The binder covers a stretch of beta sheet on chorismate mutase, where exposed isoleucine, methionine and leucine side chains form a greasy patch bordered by polar groups.

Target sequence: MFTIRGATTINEDMKDEILNSVEELLSKIIEANNIDKEKIISIIFSATKDIKSVYPAEGARKMGITNASLMCLQEMEVENSLERCIRVMLLVNGDKNQTEVKNIYLRDSIILRPDILEGK

Starting binder sequence: GRFRYDESMSPKEFMAYVTAELEKRFGPENVKVNYAPDFPPEKLTPEQLEALGNAMLAMMEAQ

A model of the two together, with the target as the first chain:
């Protein structure tokens, strides 16, 4: 059992943009890590308070992830933090080593990976 | 701070406990939990349920 992290940002609090951005993020996580969708145990989403139009978990259902426990959490409001941000954590059944996992950060969320920007 | 699950609680009781503890630590306005209707926590193994509770804690701590 291993975990995968990811994040993305959106431009506007719009249902279709939220759902499409979640689908994009999850698709890249699945592709980069060669994940079998049926092995996904759970997906935990968090969203900043400026995202209100739809639960990000609906994006996973839209792309056919129907056998996982989906949960949405509210991000803590921190002054000057990244706006319109969706984060995910996947819990996956399998033998992949946690050090081999490829976490995916899209759009403005790449600032959440300072070690990637510095330690390439 | 990690959660431990044992079968003295139902899965539903455990998730309520995890939610309440997260609300105490991070504020109730910051912990809005929604479950998928097709795969509720009751279908997870004890190991998977414990891992889910601790993944939720890790998500909140990373913010």
């Amino acid at each position: 059992m291993f975990t995968i992290r990811g994040a993305t940002t959106i431009n506007e609090d719009m249902k279709d943009e939220i759902l499409n951005s979640v689908e994009e993020l999850l698709s890249k996580i699945i592709e980069a890590n060669n994940i079998d969708k049926e092995k996904i145990i759970s997906i935990i989403f968090s969203a900043t308070k400026d995202i209100k139009s739809v639960y990000p978990a609906e994006g996973a259902r839209k792309m056919g992830i129907t056998n996982a426990s989906l949960m949405c959490l509210q991000e803590m409001e921190v002054e000057n933090s990244l706006e319109r941000c969706i984060r995910v954590m996947l819990l996956v059944n399998g033998d992949k080593n946690q050090t081999e996992v490829k976490n995916i950060y899209l759009r403005d969320s790449i600032i959440l990976r300072p070690d990637i920007l510095e330690g390439k | 701070g990690r959660f431990r699950y044992d079968e003295s609680m139902s899965p539903k009781e455990f998730m309520a406990y995890v939610t309440a503890e997260l609300e105490k630590r991070f504020g109730p306005e910051n912990v809005k939990v929604n479950y998928a209707p097709d795969f509720p926590p009751e279908k997870l193994t004890p190991e998977q349920l414990e891992a889910l509770g601790n993944a939720m804690l890790a998500m909140m701590e990373a913010q």

The 63-residue minibinder lays its first strand alongside target residues L70 to Q74, and the following loop passes target S69. Its second helix crosses the sheet, bringing L52, M56 and M59 against target I44 and its neighbours. Below, residues belong to the binder unless marked as the target's, and each trial is compared with the incumbent, the best design so far. All structures and binding effects are computed estimates that would need confirming by experiment.

## Trial 1: A55->P and A62->L

If A55->P and A62->L are introduced together, predicted binding weakens sharply. Both alanines sit in the second helix, A55 grazing target I44 and M89, and A62 grazing target R87. The variant cannot be placed reliably, so there are no new contacts to inspect. Proline may disrupt the helix, but its effect cannot be separated from the leucine's.

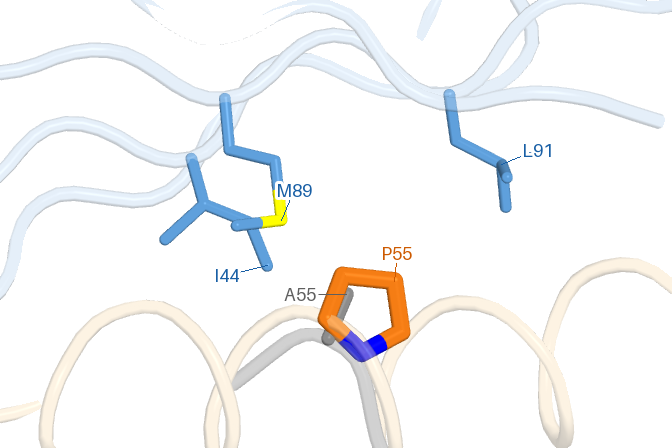
A55->P near target I44, M89 and L91, with the old side chain gray, the new one orange and target residues blue. Here and below, any dashes link polar atoms that lie close in one sampled model; the text follows the consensus of the predictions, so the two can differ.

## Trial 2: K32->F and Q48->V

Here K32->F and Q48->V are examined, and predicted binding is diminished. On the strand, K32 rests against target Q74, whereas phenylalanine meets target Y55 instead. On the helix, valine keeps glutamine's contact with target I41 and adds target M1. Both replacements trade a polar side chain for a hydrophobic one, and either could be responsible.

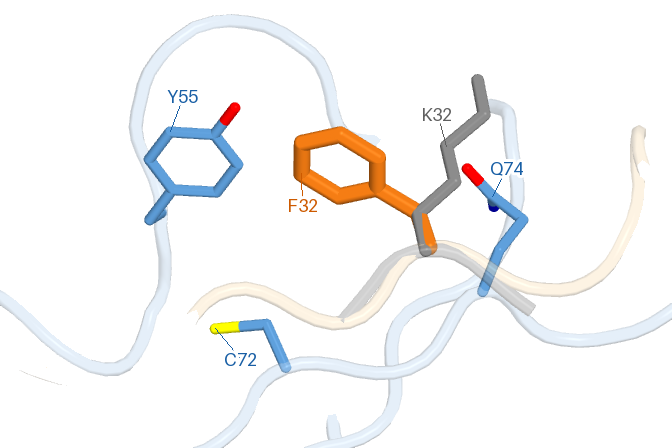
K32->F with target Y55, C72 and Q74.

## Trial 3: L52->T

Variant L52->T behaves as an improved binder in the predictions and becomes the incumbent. Leucine at this helix position lies against target I44 and M71. Threonine keeps the latter contact and forms a hydrogen bond with target S42, while V33 gains contact with target L73. A small hydroxyl-bearing side chain probably suits this spot because the greasy patch here adjoins a serine.

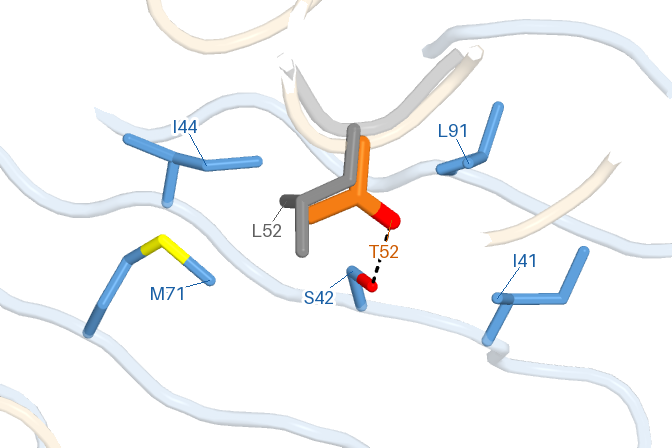
L52->T among target S42, I44 and M71.

## Trial 4: A36->M and A55->W

Evaluated together, A36->M and A55->W badly hurt predicted binding. In the loop, methionine keeps alanine's backbone hydrogen bond to target L70 and also reaches target Y55 and A57. In the helix, tryptophan turns a light touch into contact with target T3, I44, M89, L90 and L91. The added contacts do not explain the loss, though one or both side chains may be too bulky.

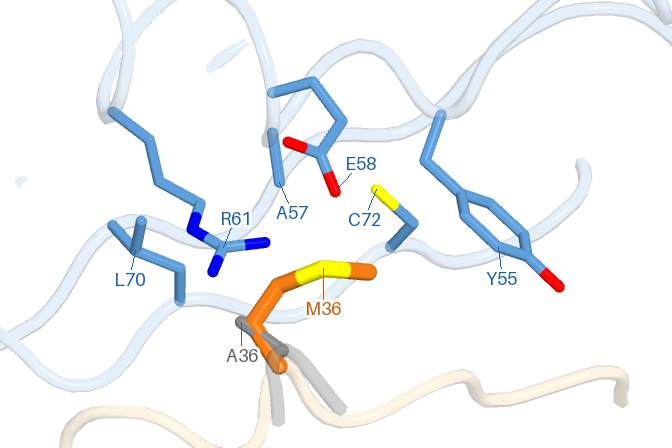
A36->M beside target Y55, A57 and L70.

## Trial 5: Q48->M

Benchmarked against the incumbent, Q48->M ranks lower for predicted binding. Like glutamine, methionine at this helix position touches target I41, and it extends to target N93. Elsewhere, N30 gains a hydrogen bond to target K49. These gains leave the decline unexplained, but this result and the earlier valine are consistent with position 48 preferring a polar side chain.

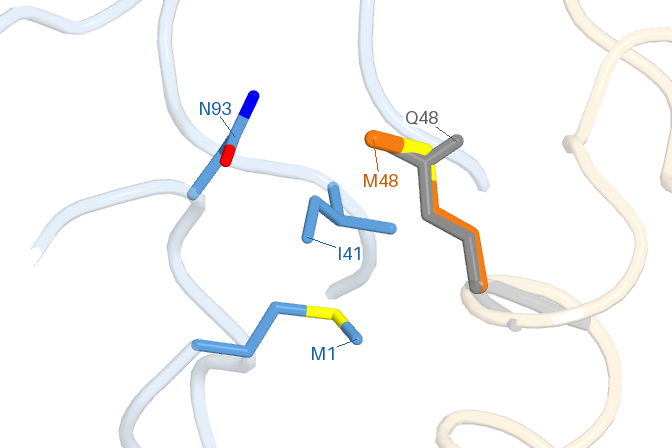
Q48->M with target M1, I41 and N93.

## Trial 6: D38->L

Introduced into the incumbent, D38->L produces a large loss in predicted binding. This loop aspartate forms a salt bridge with target R61. Leucine has no charge to offer the arginine and settles against target T66 instead. The likely lesson is that the charge pair anchors the loop far better than the substitute contact can.

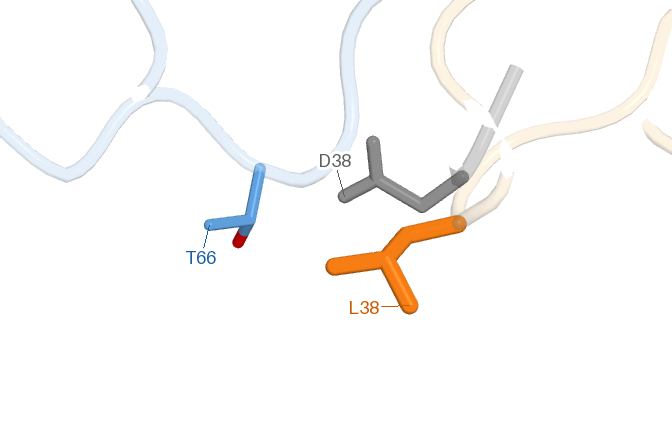
D38->L near target T66, with the old binder overlaid on the new pose.

## Trial 7: N30->Y and L44->P

If the loop replacements N30->Y and L44->P are made, binding is expected to weaken greatly. N30 touches target M76, while tyrosine spans target Q74 to M76 and makes a backbone hydrogen bond with target Q74. Proline loses leucine's faint contacts with target I41, S42 and S69.

The strand pairing also changes. Target C72 now bonds to the backbone of V33 instead of N34, and A36 loses its bond to target L70. This suggests that the strand slips out of register, though neither replacement can be singled out.

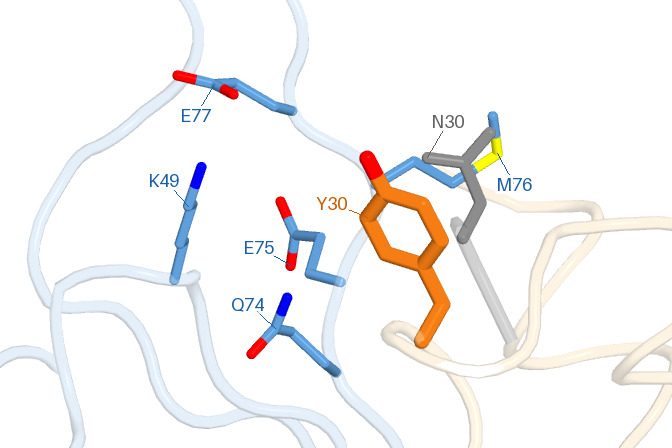
N30->Y alongside target Q74, E75 and M76.

## Trial 8: A51->Y

Here the replacement is A51->Y, and modelled binding is greatly diminished. The helix alanine fits against target M1 and L91, whereas tyrosine meets target T3 and L91. A large ring in a space suited to a methyl group may keep the helix from seating comfortably.

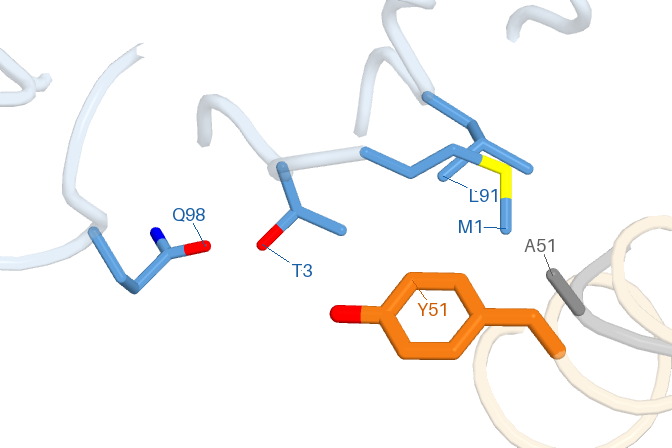
A51->Y with target M1, T3 and L91.

## Trial 9: L44->Y

Variant L44->Y is predicted to be a weaker binder. The loop leucine only brushes target I41, S42 and S69, while tyrosine presses against target I41 and S69 and hydrogen bonds to the latter. These contacts do not account for the decline. In general, a new hydrogen bond need not pay off, since both partners give up bonds to water.

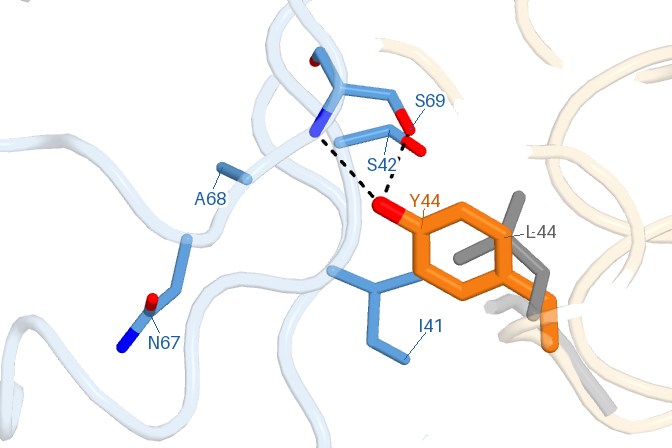
L44->Y beside target I41, S42 and S69.

## Trial 10: V33->L and D38->E

Assessed as a pair, V33->L and D38->E hurt computed binding. Strand position 33 switches its contact from target L73 to target M71. In the loop, glutamate loses the salt bridge to target R61 and merely skims target T66. Keeping the charge therefore does not guarantee keeping the bridge. Glutamate's extra length may be at fault, although the leucine could also contribute.

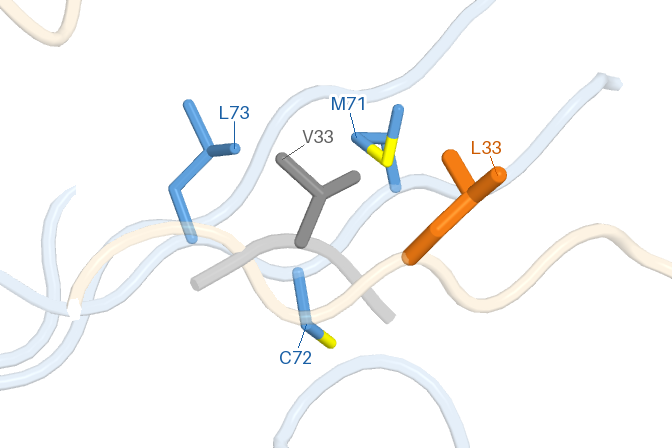
V33->L with target M71, C72 and L73.

## Trial 11: Q63->K

Compared with the incumbent, Q63->K ranks lower for predicted binding. The terminal glutamine lies against target E75 and hydrogen bonds to the backbone of target M76. Lysine finds no lasting contact, despite the nearby negative charge. A well-placed amide seems more useful here than a flexible positive side chain.

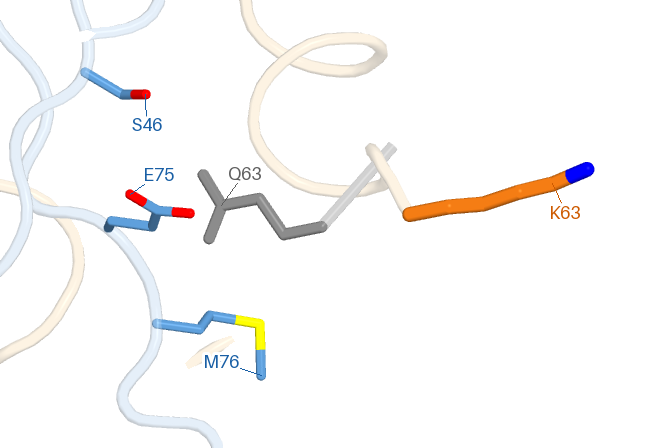
Q63->K near target S46, E75 and M76.

## Trial 12: K32->Q and Q63->N

Added to the incumbent, K32->Q and Q63->N produce a loss in modelled binding. K32 contacts target Q74 and pairs with its backbone, but glutamine only grazes target C72 to Q74. At the terminus, asparagine still meets target E75 but lacks the hydrogen bond to target M76, perhaps because it is a carbon shorter. Either loss could matter.

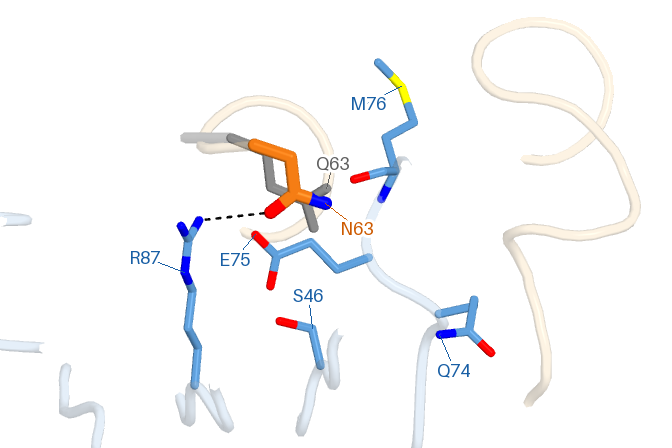
Q63->N with target Q74, E75 and M76.

## Trial 13: Y35->F

If Y35->F is introduced, predicted binding stays about the same, and the incumbent keeps its tyrosine. Both rings at this strand position rest on target M71. That suggests the aromatic ring supplies the useful contact, with little help from the hydroxyl.

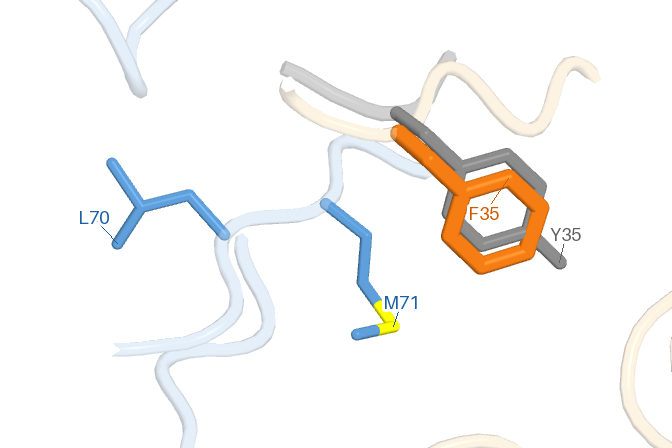
Y35->F beside target L70 and M71.

## Trial 14: L44->M and M60->I

Here L44->M and M60->I are examined, and predicted binding falls steeply. Methionine in the loop firms up leucine's light contact with target I41. In the helix, isoleucine touches target L73 just as M60 does. The contacts offer no clear cause. Branched isoleucine may fit less well than flexible methionine, but the pairing leaves this unresolved.

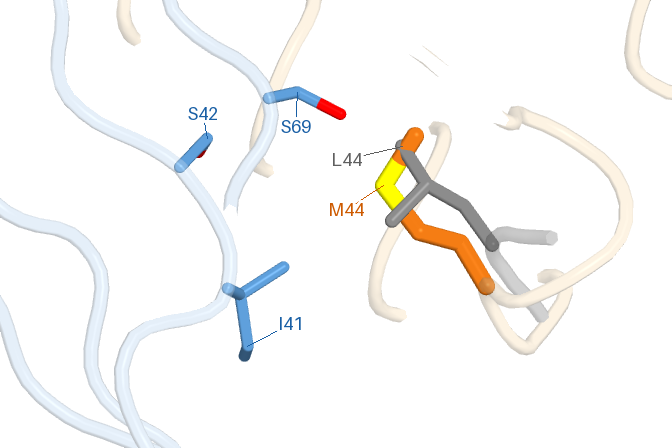
L44->M near target I41, S42 and S69.

## Trial 15: N34->H and A55->M

The variant with N34->H and A55->M behaves as an improved binder in the predictions, and both replacements join L52->T in the incumbent. On the strand, histidine loses asparagine's hydrogen bond to target Y55 but still lies against that ring and pairs with the backbone of target C72. On the helix, where alanine scarcely reaches the sheet, methionine spreads over target T3, I44, M89, L90 and L91.

Tryptophan reaches those same residues in trial 4, so a flexible chain may fill this space more comfortably than a rigid ring. Each comes with a second replacement, however, so the credit cannot be assigned.

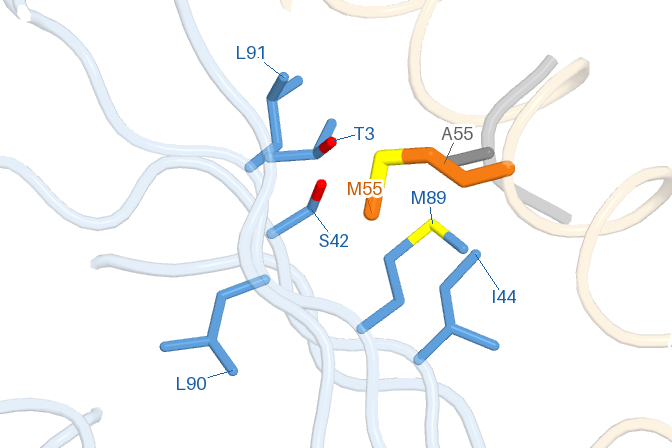
A55->M among target T3, I44, M89, L90 and L91.

## Trial 16: E47->Q

On evaluation, E47->Q neither helps nor hurts predicted binding appreciably, and it is not carried forward. The helix glutamate contacts target M1, which glutamine only brushes, while H34 gains contact with target C72. Neither the charge nor the closer contact at position 47 appears to matter much.

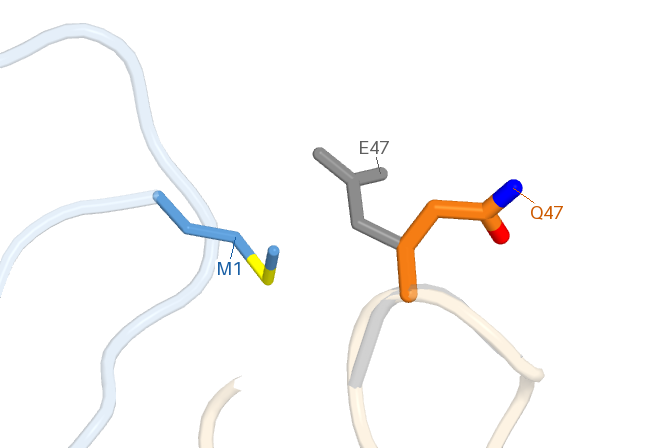
E47->Q beside target M1.

## Trial 17: P40->Q

Benchmarked against the incumbent, P40->Q ranks higher for predicted binding and is kept. Proline and glutamine alike make only glancing contact with target S69, so direct contacts do not explain the gain. Nearby, F39 leaves target N67 and A68 for target M71, D38 loses contact with target T66, and Q48 picks up target M1. Removing proline's backbone constraint may let the loop settle more favorably.

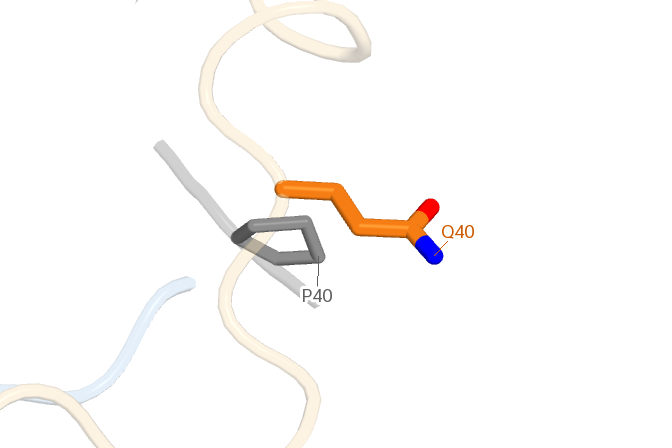
P40->Q, with no target residue close enough to be drawn.

## What the target wants

The best design overall carries N34->H, P40->Q, L52->T and A55->M. It is predicted to bind far better than the start, and its interface is modelled with confidence.

Final binder sequence: GRFRYDESMSPKEFMAYVTAELEKRFGPENVKVHYAPDFQPEKLTPEQLEATGNMMLAMMEAQ

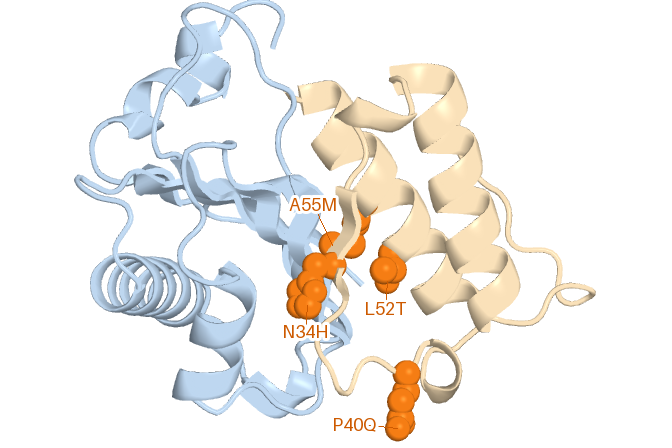
The final complex, with the target pale blue, the binder pale orange and side chains that differ from the start as orange spheres.

The predictions favor a helix that lays flexible hydrophobic side chains across the sheet, with M55, M56 and M59 gathered around target I44. Beside them, they favor a small residue at 51 and threonine at 52, where it can hydrogen bond to target S42.

Along the strand and into the loop, the favored design pairs the backbones of K32, H34 and A36 with target Q74, C72 and L70, respectively, and either tyrosine or phenylalanine serves at 35. Aspartate at 38 supplies the salt bridge to target R61, glutamine at 63 reaches the backbone of target M76, and glutamine is preferred to proline at 40.

The predictions argue against tyrosine at 44 or 51, hydrophobic replacements at 38 or 48, and lysine at 63. Proline within the second helix and changes that shift the strand pairing also look risky, though that evidence comes from paired replacements. Extra contact alone is a poor guide on this surface, where the favored designs cover the greasy patch while keeping their polar anchors in place.